User: The target is a four helix bundle protein from the Parcubacteria group: MAYSYKTSQFTPKRPVHSFRDLEVYQRTLEASVVIVKDLKGKLTKLRYPFLEHMINAAMSIPLWLGEAHSIRFGNHATGILLLERAMAGCNKLVIYLEQIRGIYGSKLDFDLIESLIKKYAETRGKIFRLEKAWQKFEPPKR

The starting design is a 75-residue minibinder: DDDDVDPRDVLEALEQVKEQTDDDELSPEEKELIDQGFAALRDPNSDAERIRRIFARLLRINPKAARIYAKLRAR

Where do they meet?

Expert: The binder's first helix lies across target F10, H17, V24, R72, F73 and the stretch from K126 to F137, a surface mixing nonpolar and basic side chains. Its second helix reaches target K136 and F137, and its C-terminal end sits by target H17 and D21. All structures and effects on binding here are computational predictions, not measurements.

User: Binder E15 forms a salt bridge with target R72, binder E19 lies against target V24 and L130, and binder F38 against target A133 and K136. How would E15→Q, E19→Q and F38→W together change the interaction?

Expert: They are predicted to weaken it greatly, leaving no reliable pose. Losing the salt bridge may contribute, but the three effects cannot be separated. The starting design remains the incumbent, the best so far, on which the next mutant is built.

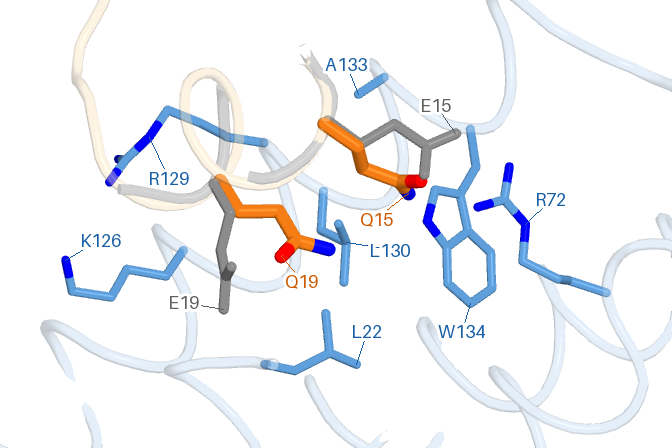
E19→Q and E15→Q overlaid on the earlier pose, with old side chains gray, new ones orange, and target residues including R72, R129 and L130 blue. The close-ups each come from a single predicted structure, whose polar contacts are dashed; the text goes by what most predictions agree on, which may be fewer bonds.

User: Besides pairing with target R72, binder E15 rests on target A133 and W134. Assess whether E15→Y alone damages binding.

Expert: It does; predicted binding suffers. The mutant cannot be placed with confidence, plausibly because tyrosine adds bulk and removes the charge that complements the arginine.

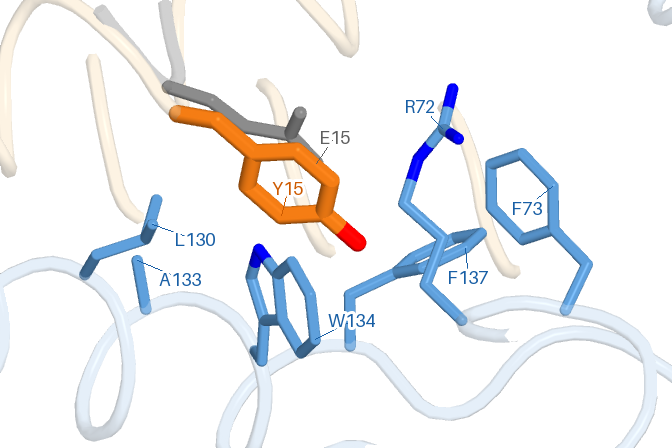
E15→Y beside target R72, F73, A133 and W134.

User: Binder E19, in the first helix, hydrogen-bonds to the backbone of target E23 and V24 and touches target K126 and L130. What consequence does E19→M have?

Expert: Modelled binding becomes stronger, and this mutant is the new incumbent. Methionine gives up those hydrogen bonds but packs against all four residues, keeping its backbone bond to target R129. A flexible nonpolar chain probably suits this patch better than an acid next to target E23.

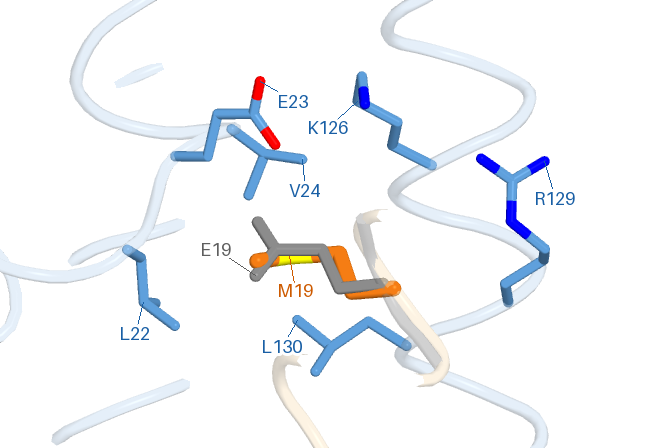
E19→M among target E23, V24, K126 and L130.

User: Binder T21, in the loop after the first helix, bonds through its backbone to target R129. Is the effect of T21→E on affinity positive, negative or null?

Expert: Strongly negative, by prediction. The glutamate only grazes target R129, and the pose shifts. Threonine may help hold the loop in a shape that presents its backbone to the arginine.

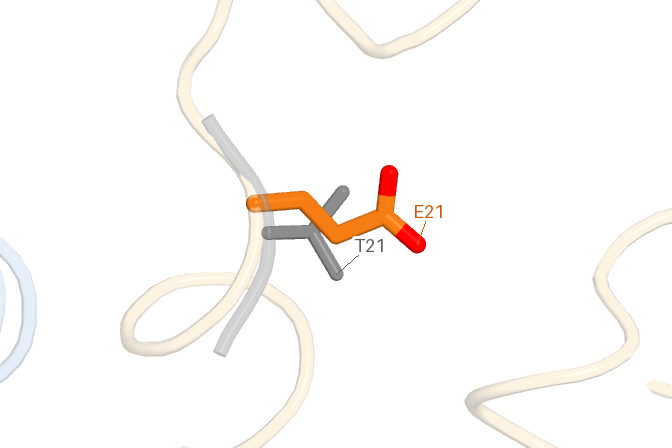
T21→E, with no target residue near enough to be drawn.

User: Binder K18, in the first helix, touches target A133 and K136. Real talk, is K18→M bad news for binding?

Expert: No, good news: predicted binding rises, and the incumbent now carries K18→M with E19→M. Methionine keeps both contacts and a backbone bond to target R129, and adds target K132. It likely fits along the lysines' hydrocarbon stems without bringing a repelling positive charge.

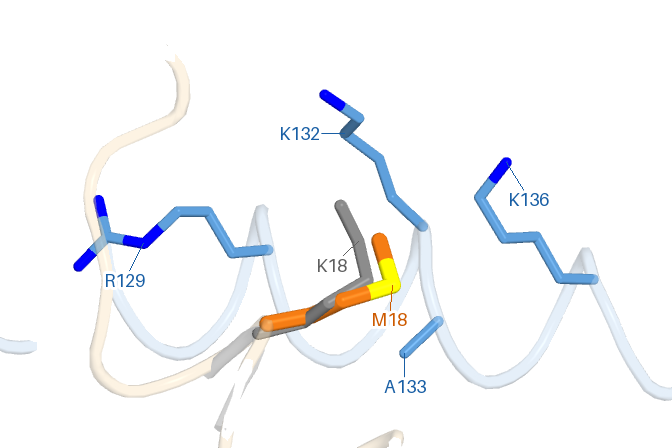
K18→M beside target R129, K132, A133 and K136.

User: Binder F38 contacts target A133, K136 and F137. In the binder's loops, N45 brushes target K6 and R75 pairs with target D21. True or false: F38→S, N45→Y and R75→K would favor binding over the incumbent.

Expert: False; they are expected to disfavor it heavily. Binder S38 loses target A133, binder Y45 finds no lasting partner, and binder K75 keeps the salt bridge but loses a contact with target H17. The missing aromatic ring may matter, though no mutation is isolated.

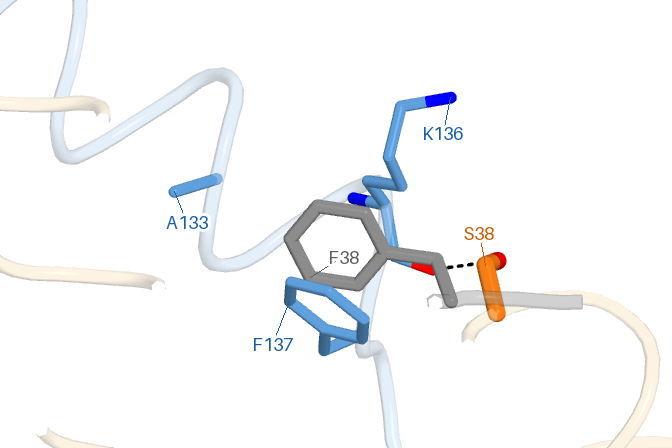
F38→S beside target A133, K136 and F137.

User: Binder E15 still pairs with target R72 beside target A133 and W134. How would E15→L change the interaction?

Expert: It would weaken it sharply in the prediction, with no dependable pose. Leucine offers packing but no charge, which suggests the salt bridge is what this position needs.

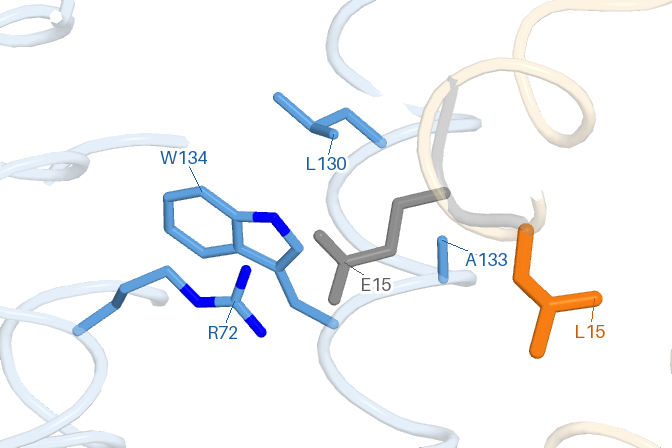
E15→L overlaid on the earlier pose, near target R72, L130, A133 and W134.

User: Binder P7 begins the first helix and touches target F10. Assess whether P7→L damages binding.

Expert: It does; computed binding suffers. Leucine meets target Q9 instead, and the binder shifts. Proline's compact, rigid ring may help seat the start of the helix against target F10.

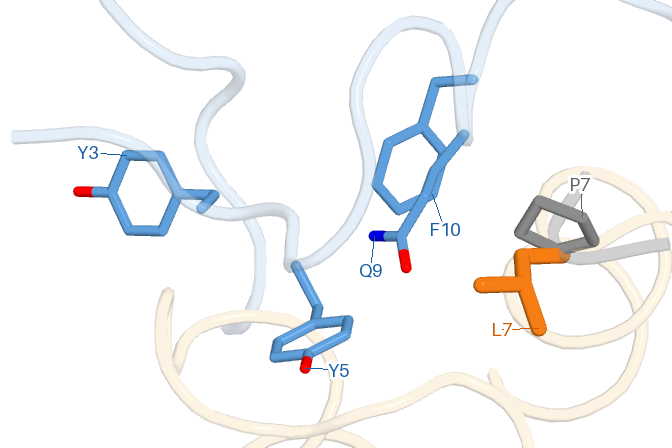
P7→L near target Y3, Y5, Q9 and F10.

User: Binder F38, in the second helix, lies against target A133, K136 and F137. What consequence does F38→Y have?

Expert: Essentially none; predicted binding is about the same, so the incumbent keeps phenylalanine. Tyrosine loses target A133 but holds the other two contacts, so either ring appears to serve.

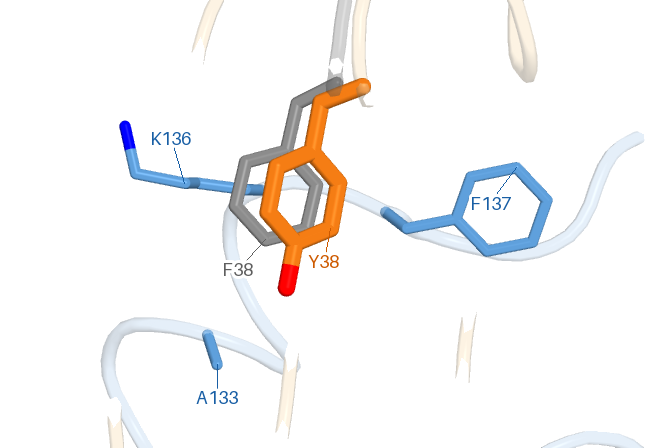
F38→Y beside target A133, K136 and F137.

User: Binder M19 nestles against target V24, K126 and L130. Is the effect of M19→G on affinity positive, negative or null?

Expert: The computed effect is very negative. The backbone bond to target R129 survives, but the packing disappears. Removing the original acid is apparently not enough: the patch needs filling. Glycine may also loosen the helix.

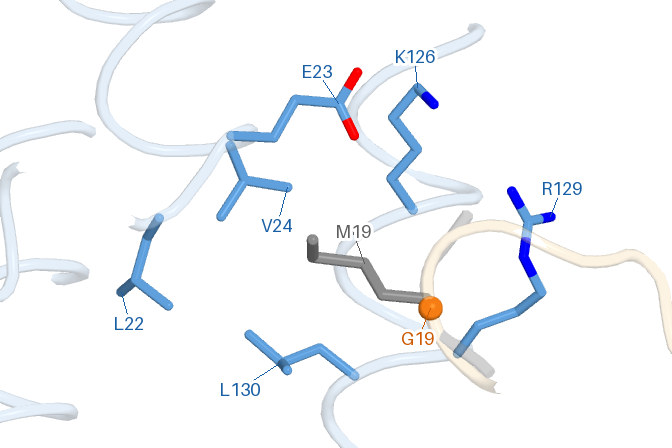
M19→G among target V24, K126, R129 and L130.

User: Binder E15, D35 and R75 form salt bridges with target R72, K136 and D21, respectively. Are E15→K, D35→E and R75→V bad news?

Expert: Yes, predicted binding suffers badly, and no convincing pose emerges. A lysine facing target R72 is a likely cause, given the other substitutions there, although the accompanying mutations could add to the loss.

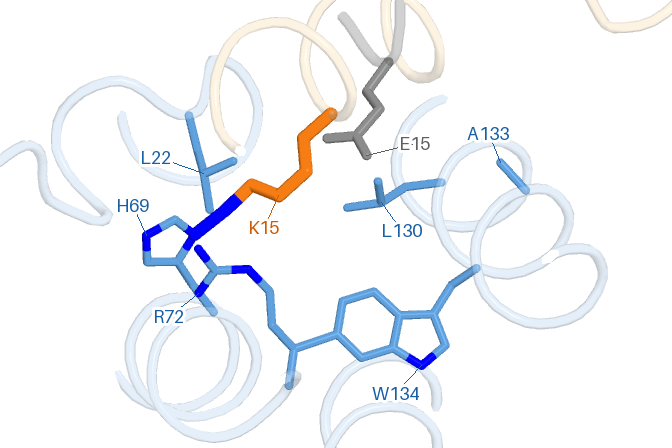
E15→K near target H69, R72, L130 and W134.

User: Binder R73, in the fourth helix, has no stable target contact in the incumbent. True or false: R73→Q would favor binding.

Expert: False; modelled binding is essentially unaffected, and the mutation is not kept. Glutamine makes no lasting contact either, so this side chain probably contributes little.

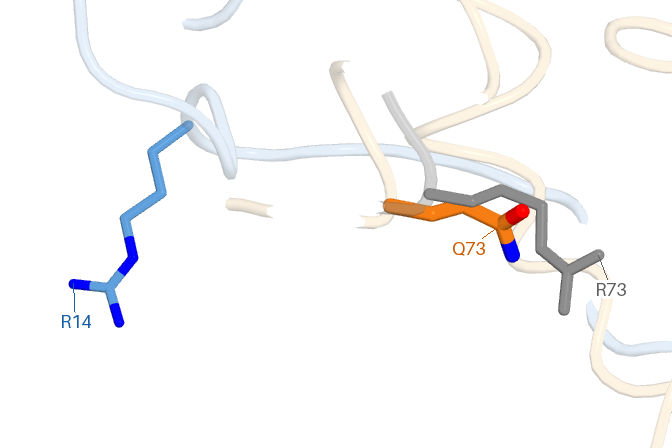
R73→Q near target R14.

User: Binder L11, in the first helix, sits among target F10, F73 and F137. How would L11→A change the interaction?

Expert: It is expected to weaken it severely. Alanine reaches only target F137, the pose moves, and binder P7 loses target F10. Leucine's bulk seems to anchor the helix in this aromatic cluster.

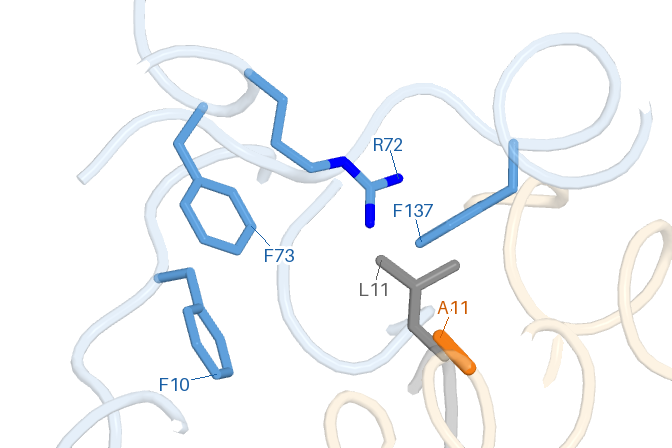
L11→A among target F10, R72, F73 and F137.

User: Binder M18 touches target K132, A133 and K136, binder I51 has no consistent partner, and binder L72 touches target H17. Assess whether M18→D, I51→R and L72→Q damage binding.

Expert: They do; predicted binding falls steeply, with no trustworthy pose. Despite the nearby lysines, aspartate may be too short and polar to replace methionine, but its share of the loss is unknown.

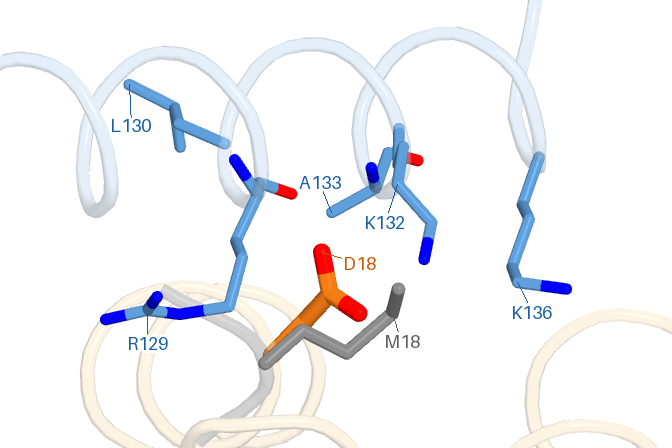
M18→D overlaid on the earlier pose, near target R129, K132, A133 and K136.

User: Binder Q16 has no regular contact, binder D22 forms a salt bridge with target R129, and binder L72 rests on target H17. What consequence do Q16→N, D22→E and L72→H have?

Expert: Computed binding becomes stronger, and all three join the incumbent. Binder H72 packs against target H17 and adds a hydrogen bond to it, while binder E12 gains contacts with target P15 and V16. Binder N16 stays unengaged, and binder E22 only skims target R129. The new contacts may outweigh the lost salt bridge, but no single mutation can be credited.

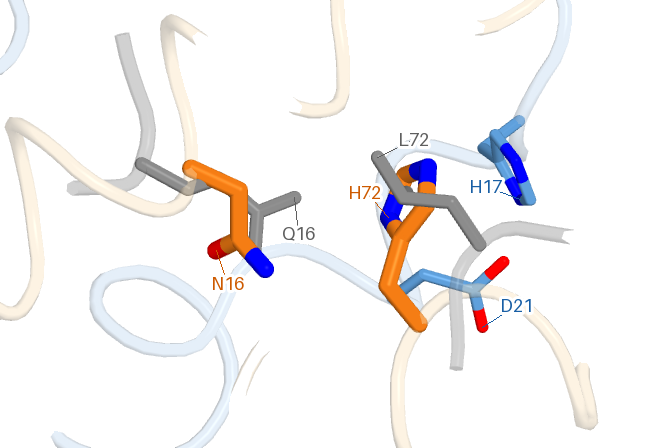
L72→H and Q16→N with target H17 and D21.

User: Binder M18 lies along target K132, A133 and K136, binder P44 grazes target K6 through S8, and binder R75 contacts target D21. Is the effect of M18→W, P44→S and R75→H on affinity positive, negative or null?

Expert: Negative, by a wide predicted margin. Tryptophan might be too bulky for methionine's place, but without a reliable pose, contacts cannot show which mutation is responsible.

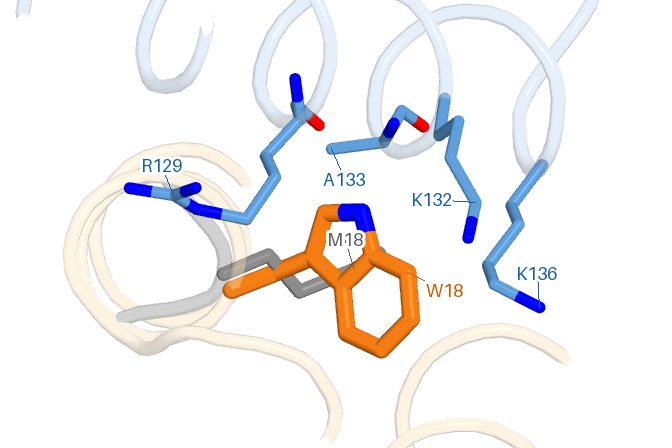
M18→W overlaid on the earlier pose, beside target R129, K132, A133 and K136.

User: Binder L11 now touches target P12, F73 and F137, binder M18 has the same partners, and binder D43 brushes target T7 and S8. Are L11→E, M18→Y and D43→S bad news?

Expert: Yes, modelled binding suffers greatly, and the binder's placement becomes uncertain. A charge in the aromatic cluster is a plausible cause, though the other mutations may contribute.

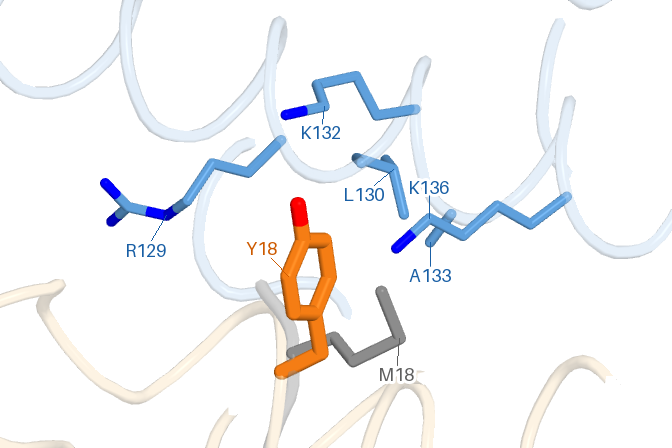
M18→Y near target R129, K132, A133 and K136.

User: The binder's terminal R75 lies against target D21 and hydrogen-bonds to its backbone. True or false: relative to the incumbent, R75→Y would favor binding.

Expert: False; it is predicted to disfavor binding. Tyrosine still touches target D21 but loses the hydrogen bond, and binder D9 loses its bond to target H17. A long, positive side chain probably suits this acidic spot better.

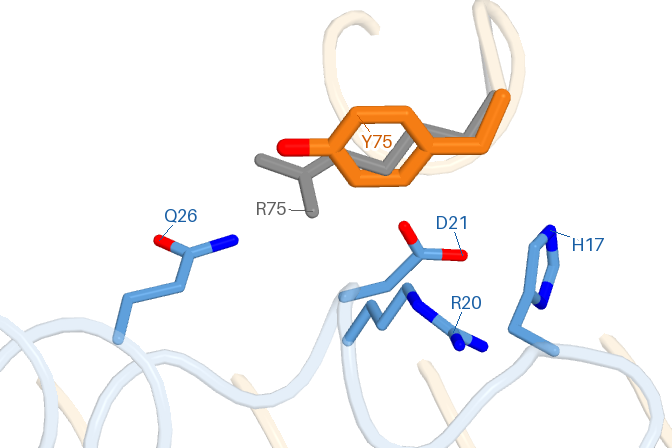
R75→Y near target H17, R20, D21 and Q26.

User: Which design is best overall?

Expert: The incumbent carrying Q16→N, K18→M, E19→M, D22→E and L72→H, predicted to bind far better than the start: DDDDVDPRDVLEALENVMMQTEDDELSPEEKELIDQGFAALRDPNSDAERIRRIFARLLRINPKAARIYAKHRAR

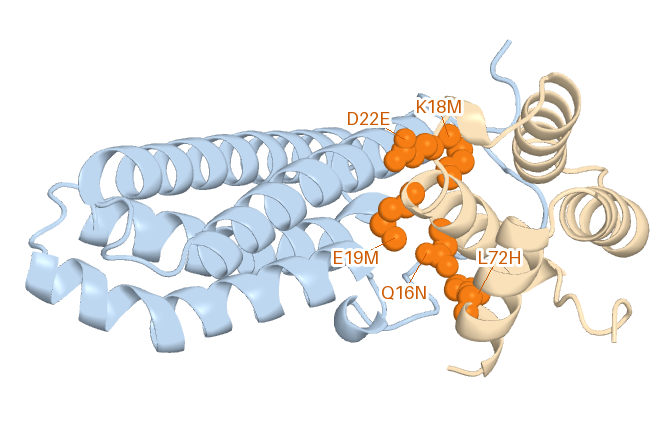
The final complex, with the target pale blue, the binder pale orange and side chains that differ from the start as orange spheres.

User: What does this target want from a binder?

Expert: The predictions favor an interface carried by the binder's first helix. Position 11 needs a substantial nonpolar side chain such as leucine against target F73 and F137, and position 15 a glutamate facing target R72. Methionine suits position 18, along target K132, A133 and K136, and position 19, against target V24, K126 and L130. A lysine-rich surface can thus reward nonpolar packing, while one specific salt bridge appears worth preserving.

Around that core, the predictions favor binder P7 against target F10, binder T21 in the loop by target R129, and binder R75 at target D21. Binder position 38 accepts phenylalanine or tyrosine. Binder H72 complements target H17, though its support comes only from a combined mutant.

They argue against shrinking binder positions 11 or 19, removing the acid at 15, or placing leucine at 7, glutamate at 21 or tyrosine at 75. Aspartate or large aromatics at 18, a charge at 11 and serine at 38 also look risky, with less certainty because each comes alongside other mutations.